# Mutations in an antibody Fv against a Paenibacillus helix-turn-helix regulator

The target is a helix-turn-helix transcriptional regulator from Paenibacillus.

Target sequence: MNTEYDEQPVPMTTMDQVIHSFADHYQLTKRESEIMNLMVVYGYSNKELASHCMISEKTVKNHIEKIRNKVGAGSTRKLLSSFIVHQFTAQ

Starting Fv, with heavy and light chains each numbered sequentially: VH: EVQLQQSGPELVKPGASVKVSCKASGYTFTDYAIYWVKQNHGESLEWIAYILPIKDTAFYNQKFQGKATVTLDKSSSTAFMHLNSLTSEDSAVYYCARMHDRSGFWGQGTLVTVSA VL: QAVVTQESALTTSPGETVTLTCRSSTGAVAQGYGANWVQEKPDHLFSGLIGVTGNRLPGVPARFSGSLTGDKAVLTITGAQTEDEAIYFCALQDSFTLVFGGGTKLTVL

In silico complex, binder last:
């Protein structure tokens, strides 16, 4: 029932709201959304993602590939670009 | 050969503290998290915490917040778990483990007995 | 909070296929999380079998396989052997926590 209609300047918690909006738009799983958040907001490398998520780097790459397929992004760079564009077009 | 060698059994009195060590060998220590697991009297397992050597950061099961502190020493490739304010409820076998989608190595366990 | 449920006990015979399941009260598998499968043999001898993505770990016999389907993690032993008599735990992820199931005691008669 909660809505996001706050028009105030963007605090750090608003980036979490952008991640949630992006994930909802592209139907990302909770795990996929967590990986996006770590990668985009906290700048985690694949090695850091692997360690934090308790999986291999190969598995991290597989998760990122699944996210890319849902978003329609041919590369990780394009995936990050799609996230940035989402911020601006969702306004 | 990957090995996780734990310190020996501890017999302690209520209110005391113990520090269990887990020495890792046969792999690059910073590449894998170390998990700590409690095996209760009924043979059930509980996750206590894990520590990420690459970020030197620990994450705890809320149940063990304040009871357990996990640390590591990268130079000796050793992880540690400190249990404080021990009671008979803390008597168990404690394991360190490298649980991962490419590995599942466990230490031999450390028996901690809390007895008056 | 999350409760991870496994069969408490299963009985099979040599040569039979047996399936063990693991499910989270929070639906973690459906949310993209996985489970490790671990075998406990007598004298607290623990060894990993299946990684969080359902892959068989190095050195584990080919008769062990894992999968993640719907809202559960599954361990399959194809052609069970008498030495497979053990307790099997799943350790299921939910976000950055880990929850063990109660373990399945497998008897091979």
């Amino acid at each position: 029932m909660n809505t996001e209609y706050d028009e105030q300047p963007v605090p750090m918690t608003t980036m979490d709201q952008v991640i949630h909006s992006f994930a909802d738009h592209y139907q990302l799983t909770k795990r996929e959304s967590e990986i996006m958040n770590l990668m985009v907001v906290y700048g985690y490398s694949n090695k850091e993602l692997a360690s934090h998520c308790m999986i291999s780097e190969k598995t991290v790459k597989n998760h990122i590939e699944k996210i890319r397929n849902k978003v329609g992004a041919g590369s990780t760079r394009k995936l990050l670009s799609s996230f940035i564009v989402h911020q601006f077009t969702a306004q | 050969e990957v090995q996780l060698q734990q310190s020996g059994p501890e017999l302690v009195k209520p209110g005391a503290s113990v520090k269990v060590s887990c020495k890792a060998s046969g792999y690059t220590f910073t590449d894998y998290a170390i998990y700590w697991v409690k095996q209760n009297h009924g043979e059930s397992l509980e996750w206590i915490a894990y520590i990420l050597p690459i970020k030197d950061t620990a994450f705890y099961n809320q149940k063990f917040q304040g009871k357990a502190t996990v640390t590591l020493d990268k130079s000796s490739s050793t992880a540690f778990m400190h249990l404080n304010s021990l009671t008979s409820e803390d008597s168990a076998v404690y394991y360190c483990a490298r649980m991962h989608d490419r590995s599942g190595f466990w230490g031999q366990g450390t028996l901690v007995t809390v007895s008056a | 909070q999350a409760v991870v449920t496994q069969e408490s006990a299963l009985t099979t015979s040599p040569g039979e296929t047996v399936t063990l399941t693991c499910r989270s009260s929070t639906g973690a598998v459906a949310q993209g999380y996985g489970a490790n499968w671990v075998q406990e043999k007598p004298d607290h001898l623990f060894s990993g079998l299946i990684g969080v993505t359902g892959n068989r770990l190095p050195g584990v016999p080919a008769r062990f396989s894992g999968s993640l389907t719907g809202d559960k993690a599954v361990l399959t032993i194809t052609g069970a052997q008498t030495e497979d008599e053990a307790i099997y735990f799943c350790a299921l992820q939910d976000s950055f926590t880990l929850v063990f199931g109660g373990g399945t005691k497998l008897t091979v008669l």

All structures here are predicted, and every outcome is inferred from them rather than measured.

## Trial 1: light p.Tyr33Asn

Light p.Tyr33Asn, in CDR-L1, is predicted to be deleterious, so the starting Fv remains the working design. The tyrosine lies against target Lys30, Arg31 and Glu34 and hydrogen-bonds to Glu34. With asparagine, the Fv cannot be placed reliably on the target. A short amide probably cannot cover these long side chains as the ring does.

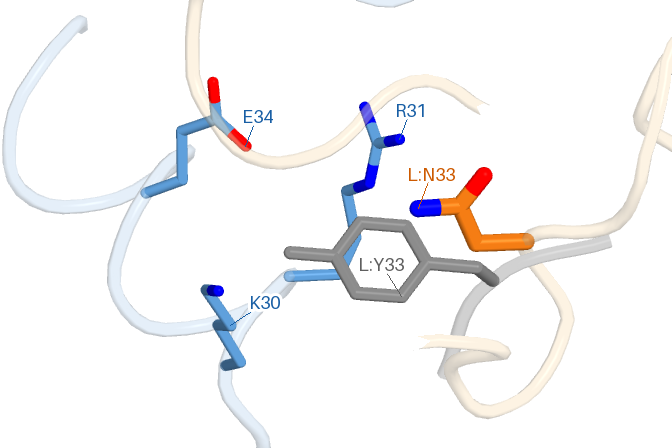
Light p.Tyr33Asn, with the old side chain in gray, the new one in orange and target Lys30, Arg31 and Glu34 in blue. Only one of the repeated predictions is pictured each time, with dashes for its possible hydrogen bonds; the discussion ignores those that don't recur across predictions.

## Trial 2: light p.Tyr33Phe, p.Ser95Gly and p.Phe96Ile

Combining light p.Tyr33Phe with p.Ser95Gly and p.Phe96Ile in CDR-L3 is predicted to be deleterious. This removes the light Tyr33 and Ser95 hydroxyls, which can hydrogen-bond to target Glu34, along with the light Phe96 ring that meets target Glu34, Leu38 and His52. No dependable binding arrangement emerges, and the loss cannot be assigned to one mutation.

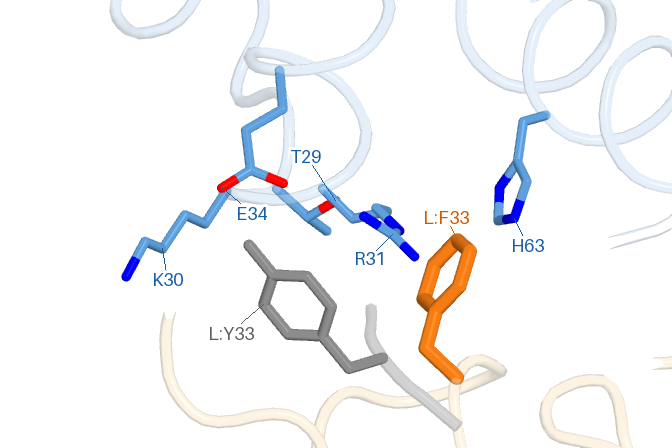
Light p.Tyr33Phe, with the variant overlaid on the earlier pose, beside target Thr29, Lys30, Arg31, Glu34 and His63.

## Trial 3: light p.Tyr33Trp

The prediction for light p.Tyr33Trp is deleterious. Tryptophan keeps an aromatic surface to offer target Lys30, Arg31 and Glu34, but it is bulkier and lacks the hydroxyl. The variant's placement is uncertain, which suggests that aromatic character alone is not enough here.

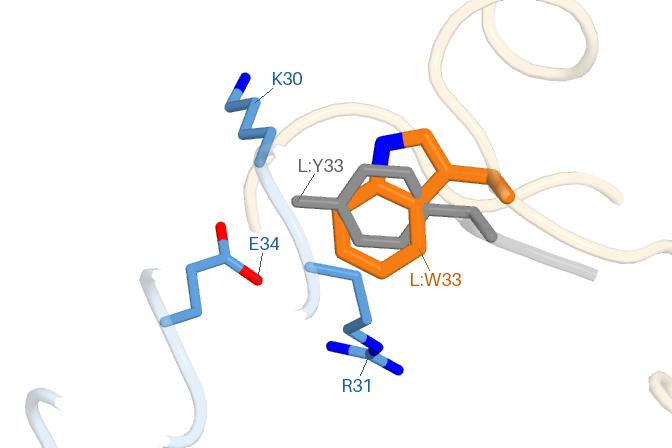
Light p.Tyr33Trp, superimposed on the earlier pose, with target Lys30, Arg31 and Glu34.

## Trial 4: heavy p.Tyr50Thr

In CDR-H2, heavy p.Tyr50Thr is predicted to be deleterious. The tyrosine only grazes target His52, yet the threonine variant has no trustworthy position on the target. So slight a contact hardly explains the result; the ring may also support neighboring binder residues.

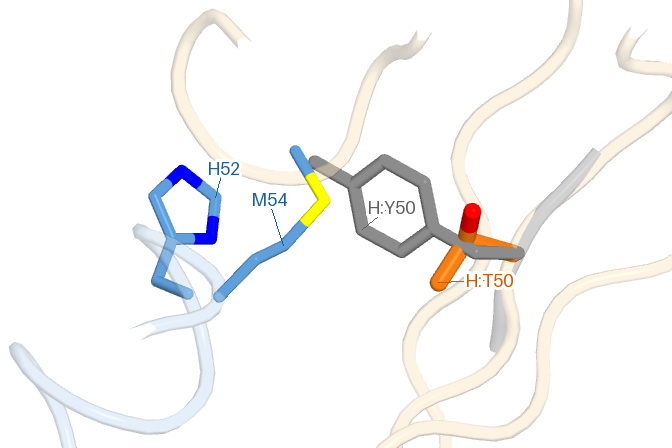
Heavy p.Tyr50Thr, overlaid on the earlier pose, near target His52 and Met54.

## Trial 5: light p.Phe96Val

Light p.Phe96Val is predicted to be neutral and is not carried forward. Valine keeps none of the ring's contacts with target Glu34, Leu38 and His52. Elsewhere, hydrogen bonds appear from the heavy Asp31 backbone to target Ser51 and from light Gln31 to the target Lys30 backbone, while heavy Ile54 leaves target Lys47 and light Gln93 releases the target Cys53 backbone. These gains and losses may cancel.

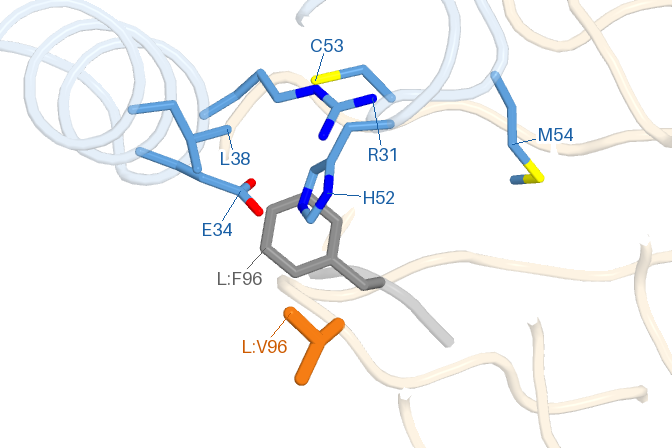
Light p.Phe96Val with target Arg31, Glu34, Leu38, His52, Cys53 and Met54.

## Trial 6: light p.Thr97Met

For light p.Thr97Met, in CDR-L3, the predicted effect is neutral, and the working design keeps threonine. Neither residue makes lasting contact with the target, so the longer, more hydrophobic side chain presumably has nothing to engage.

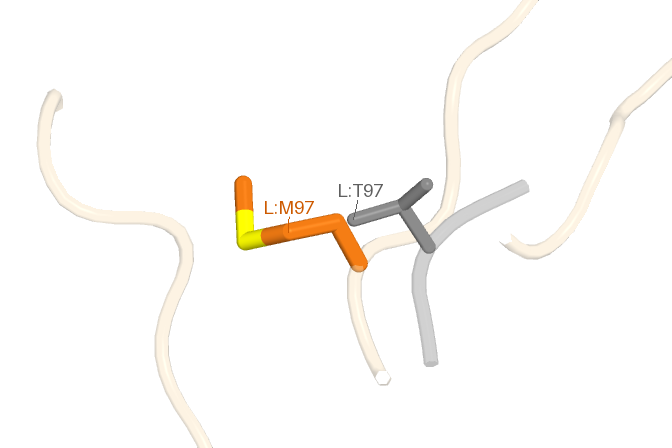
Light p.Thr97Met, with no target residue near enough to be drawn.

## Trial 7: light p.Phe96Asn

Light p.Phe96Asn is predicted to be neutral, leaving the working design unchanged. Asparagine gives up target Glu34 and Leu38 and merely brushes His52, while light Gln31 gains a hydrogen bond to the target Lys30 backbone. Since both valine and asparagine are tolerated, the ring seems to contribute little in this background.

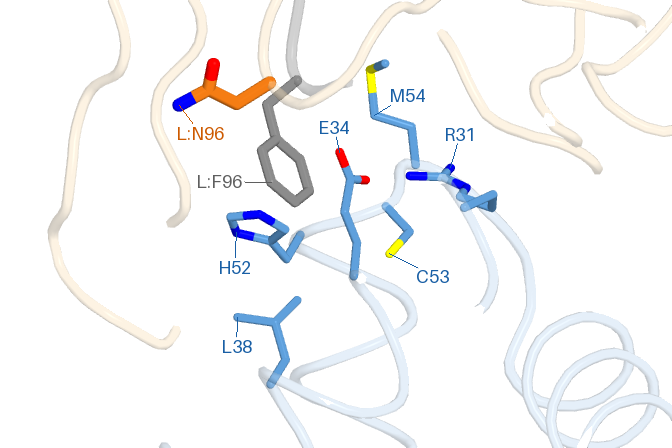
Light p.Phe96Asn beside target Arg31, Glu34, Leu38, His52, Cys53 and Met54.

## Trial 8: heavy p.Arg102Glu, light p.Asn36Val and light p.Asp94Glu

Together, heavy p.Arg102Glu (CDR-H3), light p.Asn36Val (CDR-L1) and light p.Asp94Glu (CDR-L3) are predicted to be beneficial, and all enter the working design. Heavy position 102 skims target Ser56 before and after, light Val36 comes just within reach of target Met54, and light Glu94 preserves the salt bridge to target Lys30. Light Gln93 shifts its hydrogen bond from the backbone of target Cys53 to that of His52. These small changes do not clearly explain the gain, and no single mutation can be credited.

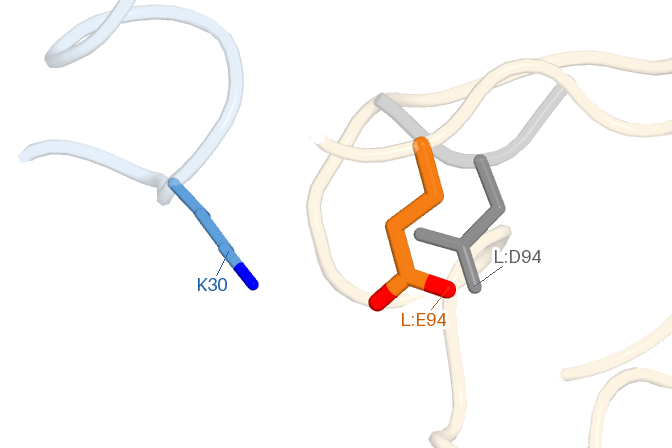
Light p.Asp94Glu next to target Lys30.

## Trial 9: light p.Gln93Arg

Light p.Gln93Arg, in CDR-L3, is predicted to be beneficial and is kept. Glutamine hydrogen-bonds to target Arg31 and the His52 backbone and rests on Met54. Arginine retains the backbone bond, trading the other contacts for a salt bridge to target Glu34 plus packing and further hydrogen bonding with His52. Its reach and positive charge probably suit the acidic Glu34.

The surroundings adjust too. Light Gln31 lets go of target Lys30 and Arg31, light Tyr33 swaps packing against target Arg31 for a backbone hydrogen bond, and heavy Ala33 and Glu102 engage target Ser51 and Ser56, respectively.

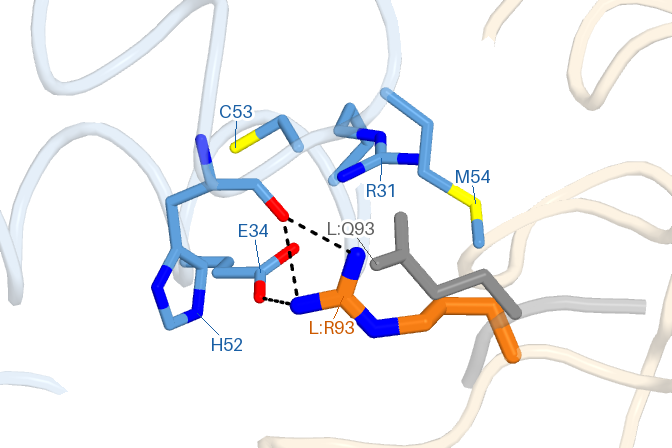
Light p.Gln93Arg among target Arg31, Glu34, His52, Cys53 and Met54.

## Trial 10: heavy p.Tyr50Phe

Heavy p.Tyr50Phe has a beneficial predicted effect and joins the working design. By now the tyrosine both lies against target His52 and hydrogen-bonds to it; phenylalanine keeps only the packing. Light Arg93 gains contact with target Met54, and light Ser95 touches and hydrogen-bonds to target Glu34. Hydrogen bonds from heavy Ala33 to target Ser51 and from light Arg93 to the target His52 side chain disappear. Taken with the threonine result, this suggests that the ring is the useful part and that its neighbors settle better without the hydroxyl.

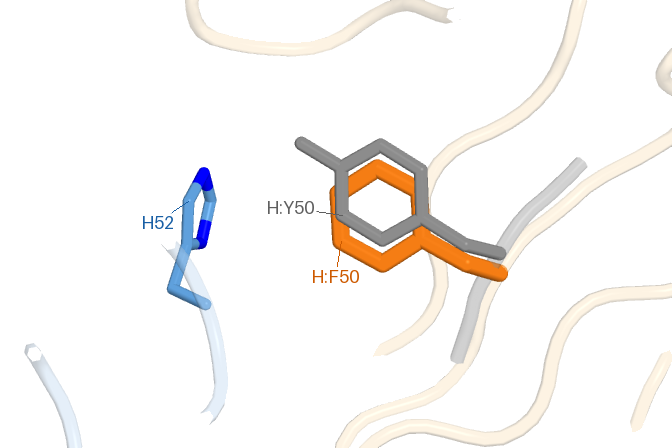
Heavy p.Tyr50Phe beside target His52.

## Trial 11: light p.Val36Met

Light p.Val36Met is predicted to be deleterious, so valine stays. Methionine makes fuller contact with target Met54, and light Gln31 returns to target Lys30 and Arg31. However, target Glu34 loses both its salt bridge with light Arg93 and its contacts with light Ser95. The longer side chain may crowd CDR-L3, gaining local packing at the cost of more valuable polar interactions.

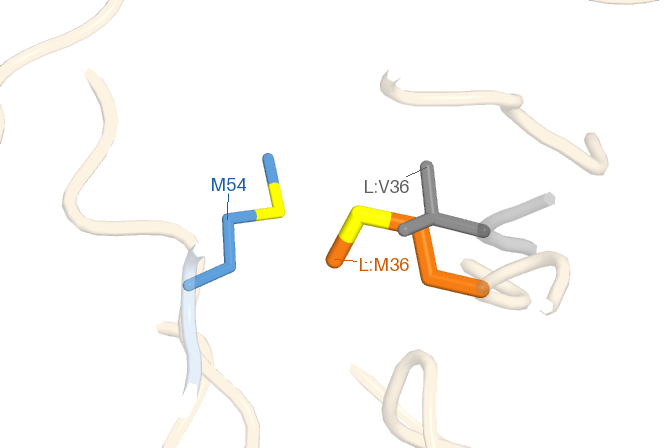
Light p.Val36Met next to target Met54.

## Trial 12: light p.Tyr33Asn

Made in the current working design, light p.Tyr33Asn is again predicted to be deleterious. Here the tyrosine lies along target Lys30 and Glu34, with its backbone hydrogen-bonded to Arg31. Asparagine touches and hydrogen-bonds to Arg31 alone, which apparently does not make up for leaving Lys30 and Glu34.

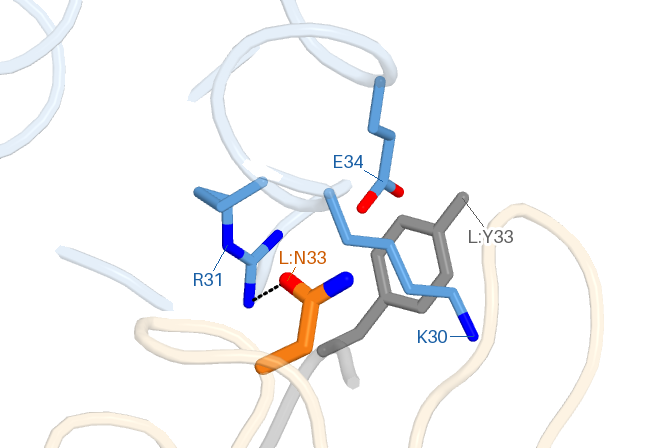
Light p.Tyr33Asn with target Lys30, Arg31 and Glu34.

## Trial 13: heavy p.Leu52Gly

Heavy p.Leu52Gly, in CDR-H2, is predicted to be strongly deleterious. Leucine spans target Tyr44, Ser51 and His52, and without it the complex cannot be modelled with confidence. Glycine likely leaves a gap in this packing and may also loosen the loop.

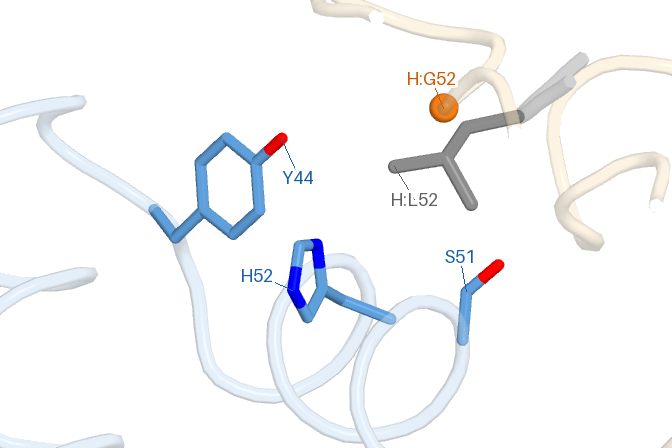
Heavy p.Leu52Gly near target Tyr44, Ser51 and His52.

## Trial 14: heavy p.Tyr32Arg

The prediction for heavy p.Tyr32Arg, in CDR-H1, is strongly deleterious. Both side chains make only marginal contact with target Ser51, to which the heavy Ala33 backbone gains a hydrogen bond. The contacts do not account for the loss; one possibility is that tyrosine helps hold the loop in shape.

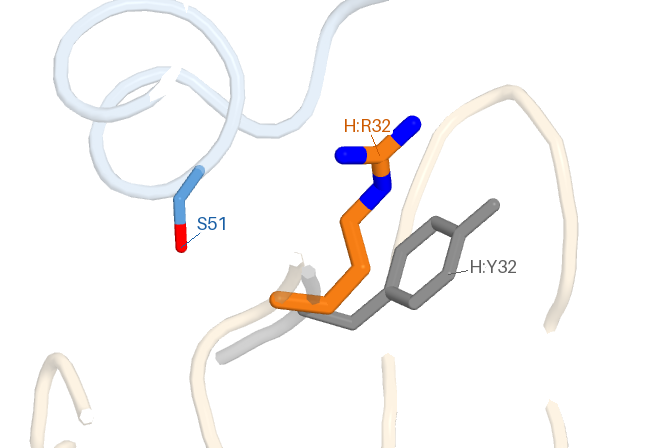
Heavy p.Tyr32Arg beside target Ser51.

## Trial 15: heavy p.Lys55Tyr, heavy p.His100Asp and light p.Arg93Phe

The set of heavy p.Lys55Tyr (CDR-H2), heavy p.His100Asp (CDR-H3) and light p.Arg93Phe is predicted to be strongly deleterious, and the Fv sits differently on the target. Heavy position 55 exchanges target Tyr44 and a Glu48 salt bridge for Lys47 and Glu57. Heavy position 100 loses target Met54 and Ile55 and just reaches Thr59. Light Phe93 keeps target Met54 but cannot reproduce the bonds to Glu34 and the His52 backbone. Losing these polar anchors plausibly lets the Fv shift, though the individual effects cannot be separated.

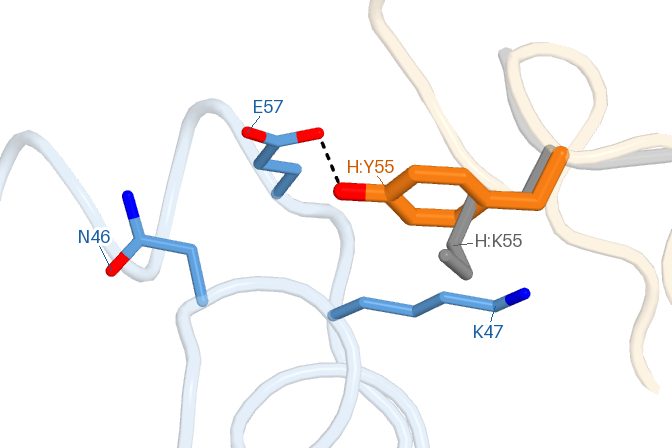
Heavy p.Lys55Tyr, with the old binder overlaid on the new pose, near target Asn46, Lys47 and Glu57.

## Trial 16: light p.Arg93Ser

On its own, light p.Arg93Ser is predicted to be strongly deleterious. Serine loses the salt bridge to target Glu34 and the bond to the His52 backbone, and scarcely reaches Met54. Light Ser95 also parts from target Glu34. Renewed contacts from light Gln31 and heavy Ala33 do not compensate, supporting the idea that this position needs arginine's length and charge.

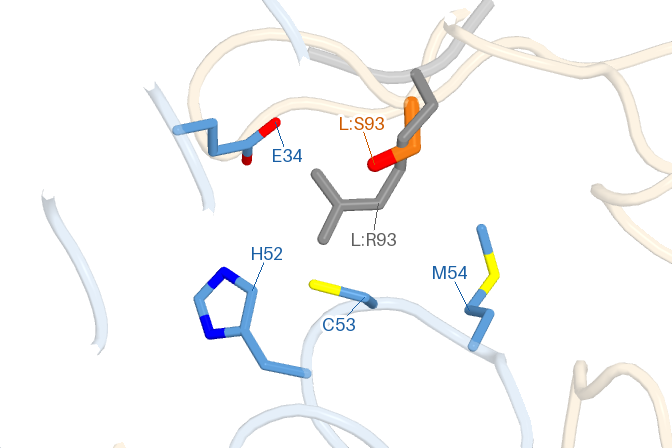
Light p.Arg93Ser with target Glu34, His52, Cys53 and Met54.

## Trial 17: heavy p.Tyr32Leu

Heavy p.Tyr32Leu is predicted to be strongly deleterious. Leucine grazes target Ser51 just as tyrosine does, so the contacts again offer no explanation. With a charged and an aliphatic replacement both faring badly, a structural role for the tyrosine looks more plausible.

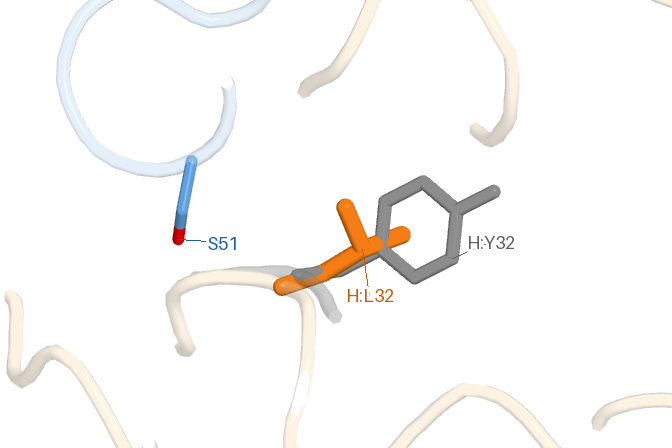
Heavy p.Tyr32Leu next to target Ser51.

## Trial 18: heavy p.Asp31His, p.Tyr32Leu and p.Phe59His

Heavy p.Asp31His and p.Tyr32Leu in CDR-H1, with p.Phe59His in CDR-H2, are predicted to be strongly deleterious. Heavy position 31 trades its salt bridge with target Lys47 for a backbone hydrogen bond to Ser51, and heavy position 59 leaves target His52 for a faint contact with Tyr44. Light Ser95 loses target Glu34, although heavy Ala33 and light Arg93 gain hydrogen bonds. Because p.Tyr32Leu is very costly alone, the effects of the histidines remain unknown.

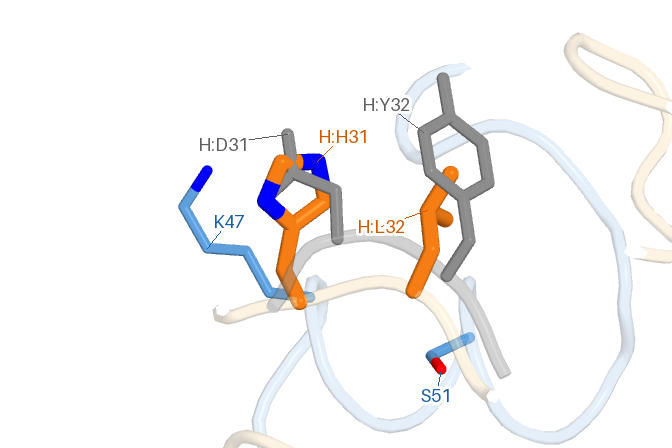
Heavy p.Asp31His and p.Tyr32Leu with target Lys47 and Ser51.

## The resulting design

The best design overall is the working design from trial 10, carrying heavy p.Tyr50Phe and p.Arg102Glu with light p.Asn36Val, p.Gln93Arg and p.Asp94Glu. It is predicted to be far better than the starting Fv, and its interface is modelled with moderate confidence.

Final sequence: VH: EVQLQQSGPELVKPGASVKVSCKASGYTFTDYAIYWVKQNHGESLEWIAFILPIKDTAFYNQKFQGKATVTLDKSSSTAFMHLNSLTSEDSAVYYCARMHDESGFWGQGTLVTVSA VL: QAVVTQESALTTSPGETVTLTCRSSTGAVAQGYGAVWVQEKPDHLFSGLIGVTGNRLPGVPARFSGSLTGDKAVLTITGAQTEDEAIYFCALRESFTLVFGGGTKLTVL

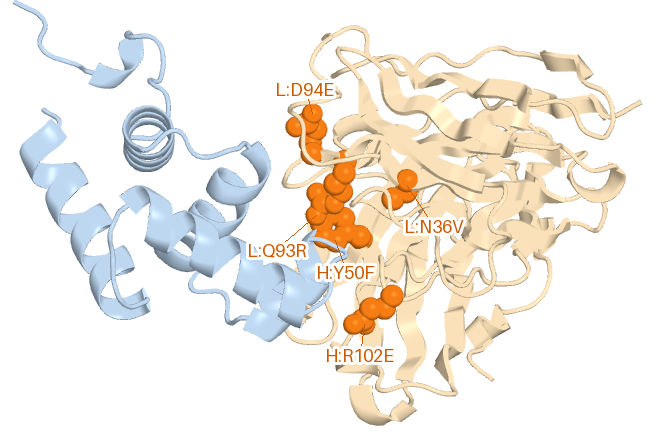
The whole final complex, with the target in pale blue, the binder in pale orange and side chains that differ from the start as orange spheres.

## What this target wants from a binder

The predictions favor a binder that connects target Lys30, Arg31 and Glu34 with the patch around His52 and Met54. The clearest preference is for arginine at light 93, which spans target Glu34 and the His52 backbone. They also favor tyrosine at light 33 along target Lys30 and Glu34, phenylalanine at heavy 50 and leucine at heavy 52 against target His52, and tyrosine at heavy 32 despite its minimal contact.

Heavy Asp31, heavy Lys55 and light Glu94 complement the charges of target Lys47, Glu48 and Lys30, respectively, and heavy His100 lies on target Met54 and Ile55, though no trial isolates any of them. Light 96 and 97 tolerate the single mutations tried in the starting background.

The predictions argue against shrinking heavy 50, heavy 52 or light 93, replacing heavy Tyr32 or light Tyr33, and enlarging light Val36 to methionine. New contacts elsewhere appear to be a poor trade for those with target Glu34.